User: A proline on my target, an HTH merR-type domain-containing protein from Mycobacterium, sits beside two leucines and a serine. How does this minibinder meet it?

Target: MRISDLAKSLHLETHVLRHWEDVGLLHPSRSANGYRDYDSEQATRARIIAHCRQAGLSLPVIGALLDRRSPGRAEIIDAELHRLRARERRLRQTRLFLDHVVECRHSLMERCPSCNSYSQTR

Starting binder: GFEEPLKLFKKYKDPKKAAREIFKYIRESGENPYEYIAELSLELDPLIEPKAYKVTLSLYSLLKQ

Computed backbone of the complex, before any changes:
Amino acid sequence: MRISDLAKSLHLETHVLRHWEDVGLLHPSRSANGYRDYDSEQATRARIIAHCRQAGLSLPVIGALLDRRSPGRAEIIDAELHRLRARERRLRQTRLFLDHVVECRHSLMERCPSCNSYSQTR
Amino acid sequence: GFEEPLKLFKKYKDPKKAAREIFKYIRESGENPYEYIAELSLELDPLIEPKAYKVTLSLYSLLKQ
Repeated sequence: MRISDLAKSLHLETHVLRHWEDVGLLHPSRSANGYRDYDSEQATRARIIAHCRQAGLSLPVIGALLDRRSPGRAEIIDAELHRLRARERRLRQTRLFLDHVVECRHSLMERCPSCNSYSQTR
Repeated sequence: GFEEPLKLFKKYKDPKKAAREIFKYIRESGENPYEYIAELSLELDPLIEPKAYKVTLSLYSLLKQ
């Protein structure tokens, strides 16, 4: 599979796939004519990277997921878990605030204790 | 924001030096370095630059210390 066909199938520009190769996430072979050739393994690997990017994971996190022996893997995964737990806390606080707003009978949000409590979260 | 880490990223050509300076800023800021570095990694990815990737990997390695 050529780089243009793979990029099109993933809805990516070809320079993105070249970047993933440059940082060591992809390893296409070269044809006799010098074109990049993605076998089934490398094409599957590119699809996984693209899916993980769509899910909001950074390239270092994806690299750690793809290679159990990658340097710093434990630190990268641990930092990502810290990030995700912090986002979960913020999303939960936002949901609880919206649940209150739907049920709140105050005519002015500034006079509602629960609304004021939410405004003081980070 | 990431205004100061981005300035430090651009200031230093050497990814390891940039990472050390960014890490120093993070430690002095009082932010959680694990969460901060993971968020900064997402900020740097769209630059599509090998330096950004190398800086990010260096930052993760500094968490060991």

Advisor: That is target Pro60, and the binder's fourth helix gathers Tyr53, Thr56, Leu57 and Tyr60 around it. The binder's third helix crosses the neighboring target residues Leu57, Ser58 and Leu59 and runs along a target helix bearing Arg83, Arg87 and Arg90. All structures and binding effects here are computed, not measured. Each trial mutates the baseline, meaning the best design so far.

User: What does L42E do?

Advisor: Binder Leu42, in the third helix, nestles against target Leu57, Ser58 and Arg83. With glutamate, predicted affinity decreases sharply, and the starting design remains the baseline. No reliable bound arrangement emerges. Burying a charge in place of a hydrophobic side chain probably costs more than the nearby arginine can repay.

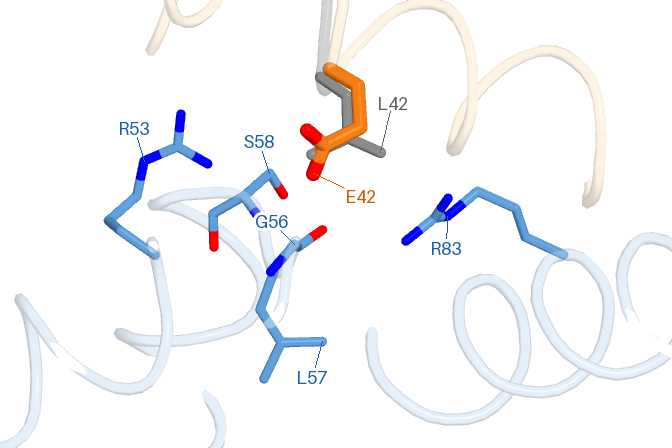
L42E is shown with the old side chain in gray, the new one in orange, and target Arg53, Gly56, Leu57, Ser58 and Arg83 in blue. Here and below, any dashes link polar atoms that lie close in one sampled model; the discussion ignores those that don't recur across predictions.

User: What about E49S?

Advisor: Binder Glu49 lies in a loop and only grazes target His19. Serine is superior by the score, so E49S enters the baseline. The contact stays just as faint and does not explain the gain, though a small side chain may suit the loop.

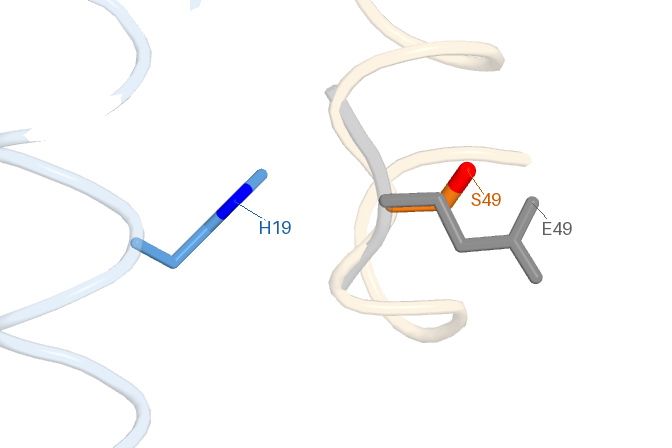
E49S is shown beside target His19.

User: And S49Y at the same position?

Advisor: Binder Ser49 has only that glancing contact with target His19. Tyrosine is expected to hurt badly, so serine stays. The binder can no longer be placed with confidence. With serine ahead of glutamate and tyrosine far behind, this position may have little room for bulk.

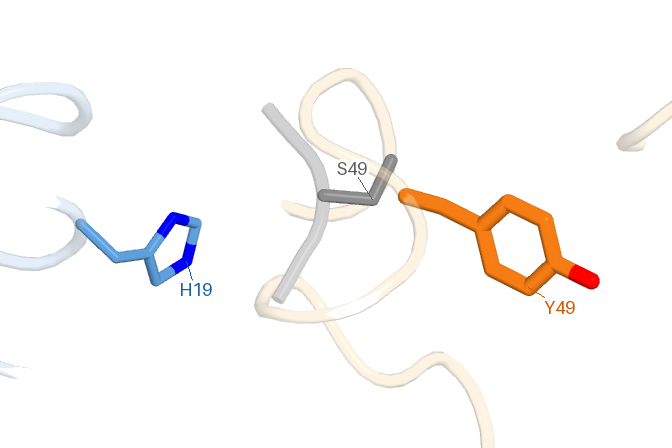
S49Y is shown beside target His19.

User: How does N32L fare?

Advisor: Binder Asn32, in the loop before the third helix, brushes target His82. Leucine is far inferior by the score and is dropped. There is no trustworthy complex to inspect. Asparagine often caps the start of a helix by hydrogen bonding to the backbone, so leucine may remove a support for the binder's own shape.

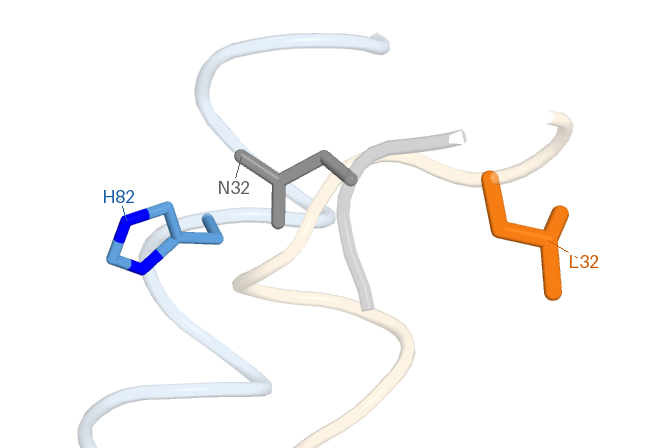
N32L is laid onto the earlier design's pose, near target His82.

User: What happens with P46K?

Advisor: Binder Pro46, at the end of the third helix, makes no lasting contact with the target. Predicted affinity increases, and P46K joins E49S in the baseline. Lysine makes no lasting contact either, so the effect seems indirect. Unlike proline, it can donate a backbone hydrogen bond, which might steady the helix next to binder Asp45.

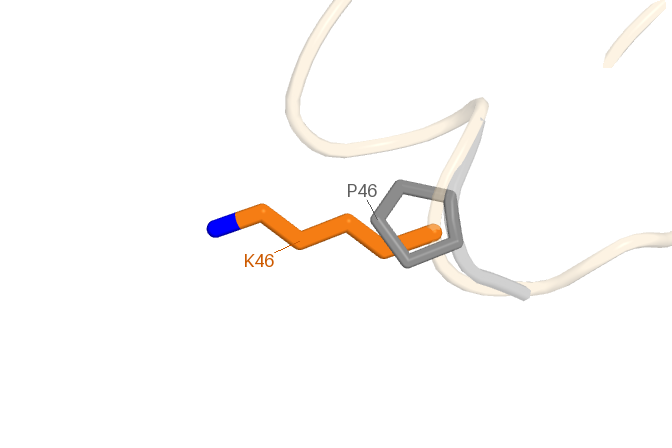
P46K is shown with no target residue close enough to draw.

User: Does R27K matter?

Advisor: Binder Arg27 sits in the second helix, away from the target. The score is essentially unchanged, and the baseline keeps arginine. Lysine also stays clear of the target and preserves the positive charge, which likely makes the two interchangeable.

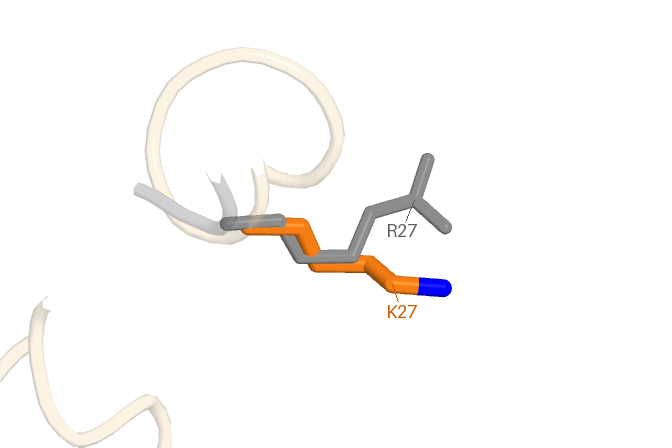
R27K is shown with no target residue in drawing range.

User: And E21A?

Advisor: Binder Glu21, also in the second helix, has no steady partner on the target. Predicted affinity stays about level, so the mutation is not kept. Alanine finds no partner either, suggesting that this charge matters little to the modelled interface.

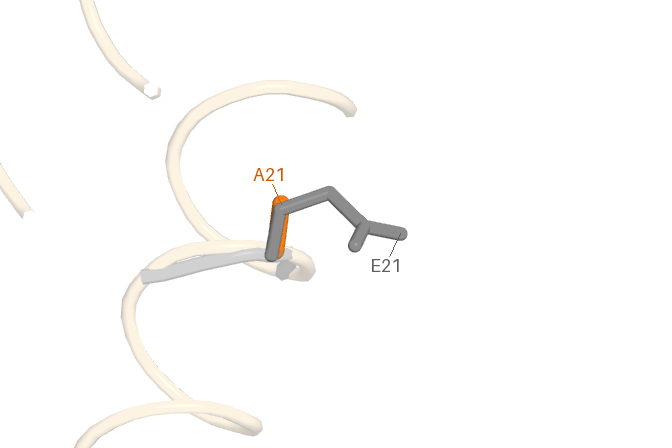
E21A is shown without any nearby target residue.

User: What about reversing a charge with E31K?

Advisor: Binder Glu31 is a loop residue that does not engage the target. The reversal is expected neither to help nor to hurt, and the baseline stands. Lysine likewise forms no persistent contact, probably because the position is too far from the target's charges.

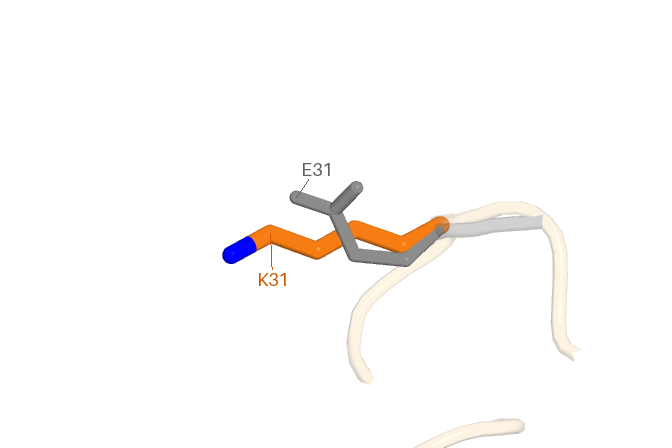
E31K is shown with no target residue near enough to include.

User: What does I48Y do?

Advisor: Binder Ile48 rests on target His15 and His19 from the loop between the third and fourth helices. Tyrosine is about equal by the score, so isoleucine stays. The ring keeps both histidine contacts and also reaches target Val16. There seems to be room for a larger side chain, but the added contact brings no predicted gain.

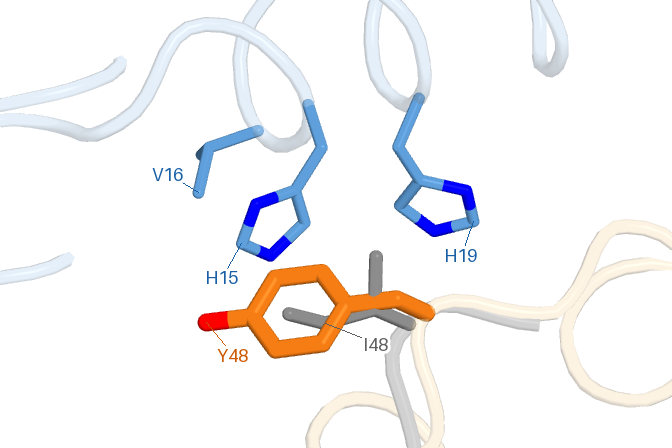
I48Y is shown with target His15, Val16 and His19.

User: How does E39W turn out?

Advisor: In the baseline, binder Glu39 on the third helix lies against target Arg83 and forms salt bridges with Arg87 and Arg90. Predicted affinity decreases with tryptophan, which is set aside. The new ring only skims Arg83, and the salt bridges are gone. This arginine-rich patch apparently prefers a negative charge to a broad aromatic surface.

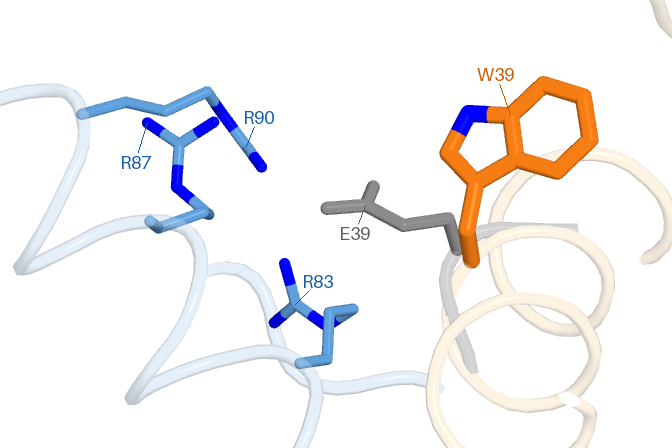
E39W is shown with target Arg83, Arg87 and Arg90.

User: What about S41D?

Advisor: Binder Ser41, in the third helix, hydrogen bonds to target Ser58. Predicted affinity is about the same, and serine is retained. Aspartate keeps the bond and touches target Pro60, but binder Leu57 and Tyr60 lose their contact with that proline. The gain and the losses may cancel.

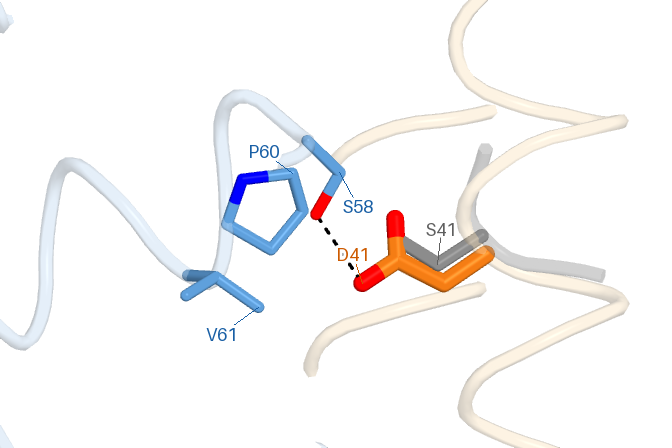
S41D is shown with target Ser58, Pro60 and Val61.

User: And Y60M?

Advisor: Binder Tyr60, in the fourth helix, spans target Pro60, Ile76 and Ala79. Methionine is inferior by the score, so tyrosine remains. Methionine still meets Ile76 and Ala79 but misses Pro60, and binder Leu57 loses touch with the proline too. The broad, rigid ring probably bridges these two target helices better than a flexible chain does.

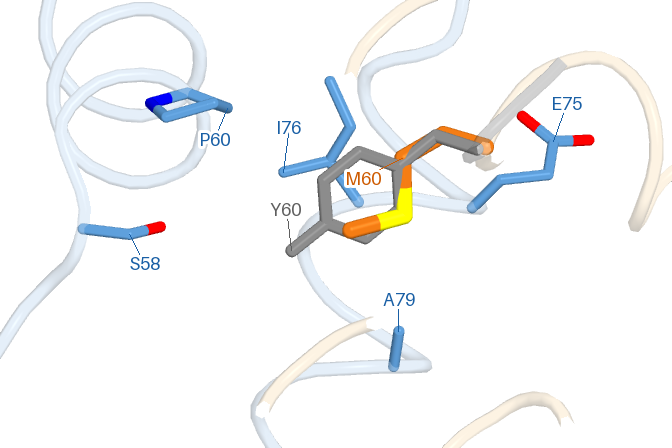
Y60M is shown with target Ser58, Pro60, Glu75, Ile76 and Ala79.

User: What happens with I48P?

Advisor: Binder Ile48 still leans on target His15 and His19 from its loop. Proline is expected to hurt and is not adopted. It loses His15 and scarcely reaches His19. Since isoleucine and tyrosine fare alike, the position likely needs enough reach to cover the histidines, although proline may also distort the loop.

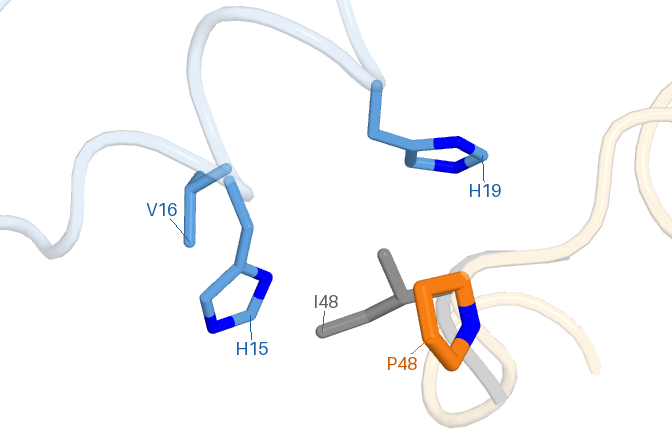
I48P is shown with target His15, Val16 and His19.

User: How about Y34E?

Advisor: Binder Tyr34, early in the third helix, lies across target Asp78, Ala79 and His82. Predicted affinity decreases, leaving the baseline as it is. Glutamate still touches Ala79 and His82 and gains a hydrogen bond to the histidine, but it loses Asp78. The bond apparently cannot replace the ring's packing, and the aspartate may repel the new charge.

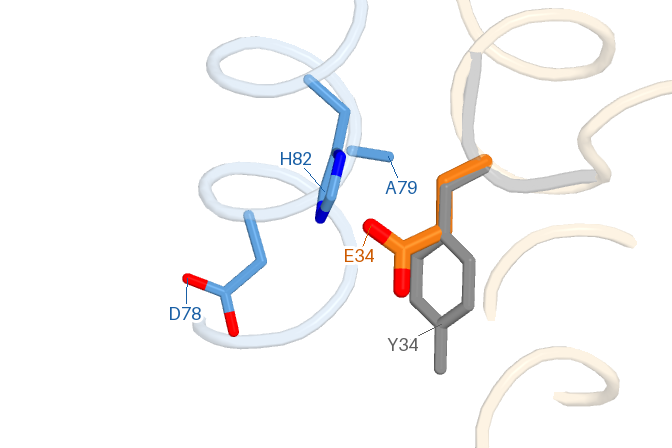
Y34E is shown with target Asp78, Ala79 and His82.

User: What does L42E do now that the baseline carries E49S and P46K?

Advisor: Binder Leu42 is still tucked against target Leu57, Ser58 and Arg83. Glutamate is again far inferior by the score and is discarded. Once more the prediction settles on no dependable complex. The same result in both backgrounds supports the idea that this spot needs a nonpolar side chain.

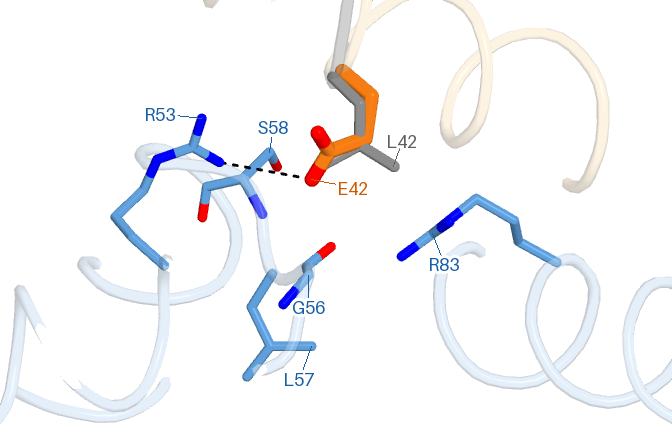
L42E is shown among target Arg53, Gly56, Leu57, Ser58 and Arg83.

User: What about D45Y?

Advisor: Binder Asp45, in the third helix, fits against target Arg53, Ser58 and Leu59, with a salt bridge to Arg53 and a hydrogen bond to the Leu59 backbone. Tyrosine is expected to hurt greatly, so aspartate stays. The variant's placement is too uncertain to give contacts. A short carboxylate suits both an arginine and the exposed backbone at the start of a helix, whereas tyrosine lacks the charge and probably crowds the site.

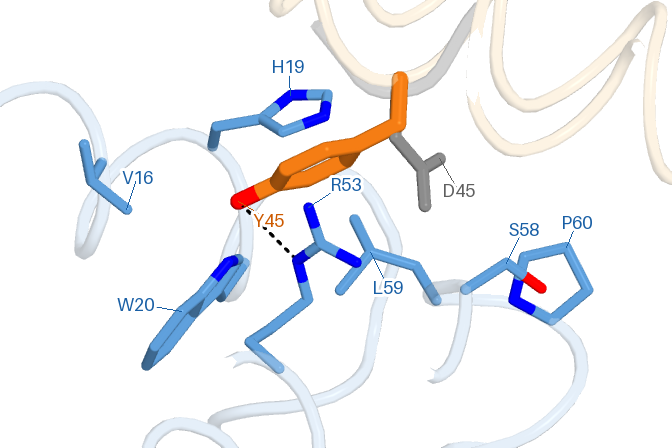
D45Y is shown with target residues including Arg53, Ser58, Leu59 and Pro60.

User: How does T56S fare?

Advisor: Binder Thr56, in the fourth helix, presses on target Pro60. Predicted affinity increases, and T56S is carried into the baseline. Serine only grazes the proline, so extra contact at this position is not the explanation. Removing threonine's methyl group may let the neighboring side chains settle more comfortably around Pro60.

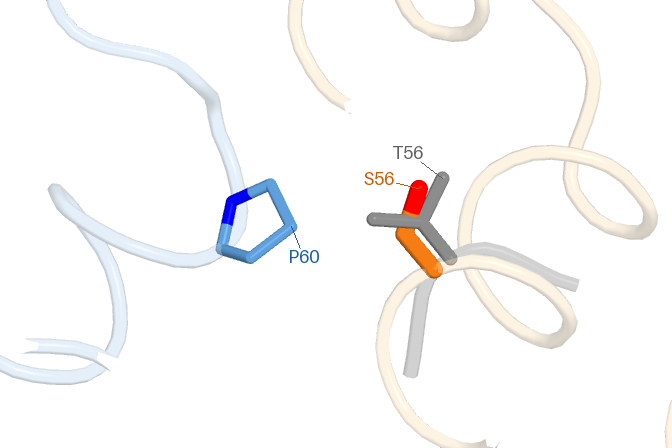
T56S is shown beside target Pro60.

User: Which design is best overall?

Advisor: The one combining E49S, P46K and T56S. It is far superior to the start by the score, and its interface is predicted with confidence.

Final binder: GFEEPLKLFKKYKDPKKAAREIFKYIRESGENPYEYIAELSLELDKLISPKAYKVSLSLYSLLKQ

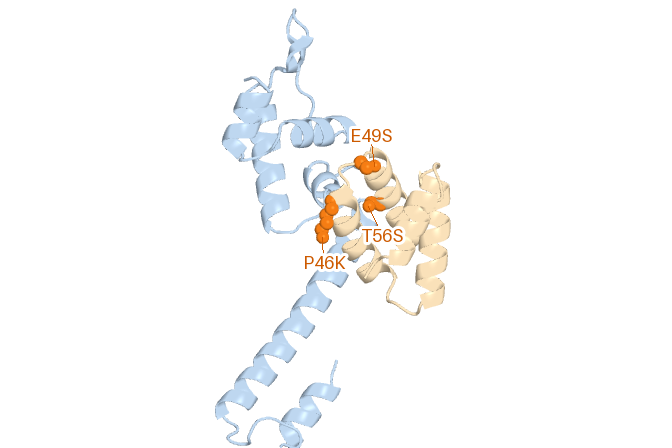
The whole final complex is shown with the target in pale blue, the binder in pale orange, and the side chains that differ from the start as orange spheres.

User: So what does this target want from a binder?

Advisor: The predictions favor a hydrophobic center flanked by acidic side chains. At binder position 42, they favor leucine against target Leu57, Ser58 and Arg83. On one side, binder Asp45 pairs with target Arg53 and the Leu59 backbone. On the other, binder Glu39 meets target Arg83 and Arg87 in the final model.

They also favor aromatic rings at binder positions 34 and 60, the first across target Asp78, Ala79 and His82, the second linking target Pro60 to Ile76 and Ala79. Binder position 48 does best with enough reach to cover target His15 and His19. Binder Glu35, Ala38, Tyr53, Leu57 and Lys64 complete the interface, but no trial tests them.

The predicted gains come at the margins, from serine at binder positions 49 and 56 and lysine in place of proline at 46. The predictions most strongly disfavor glutamate at binder position 42, tyrosine at 45 or 49, and leucine in place of Asn32, even though that asparagine hardly meets the target. Less severely, they argue against trading the acid at 39 for tryptophan, the rings at 34 and 60 for flexible chains, or Ile48 for proline.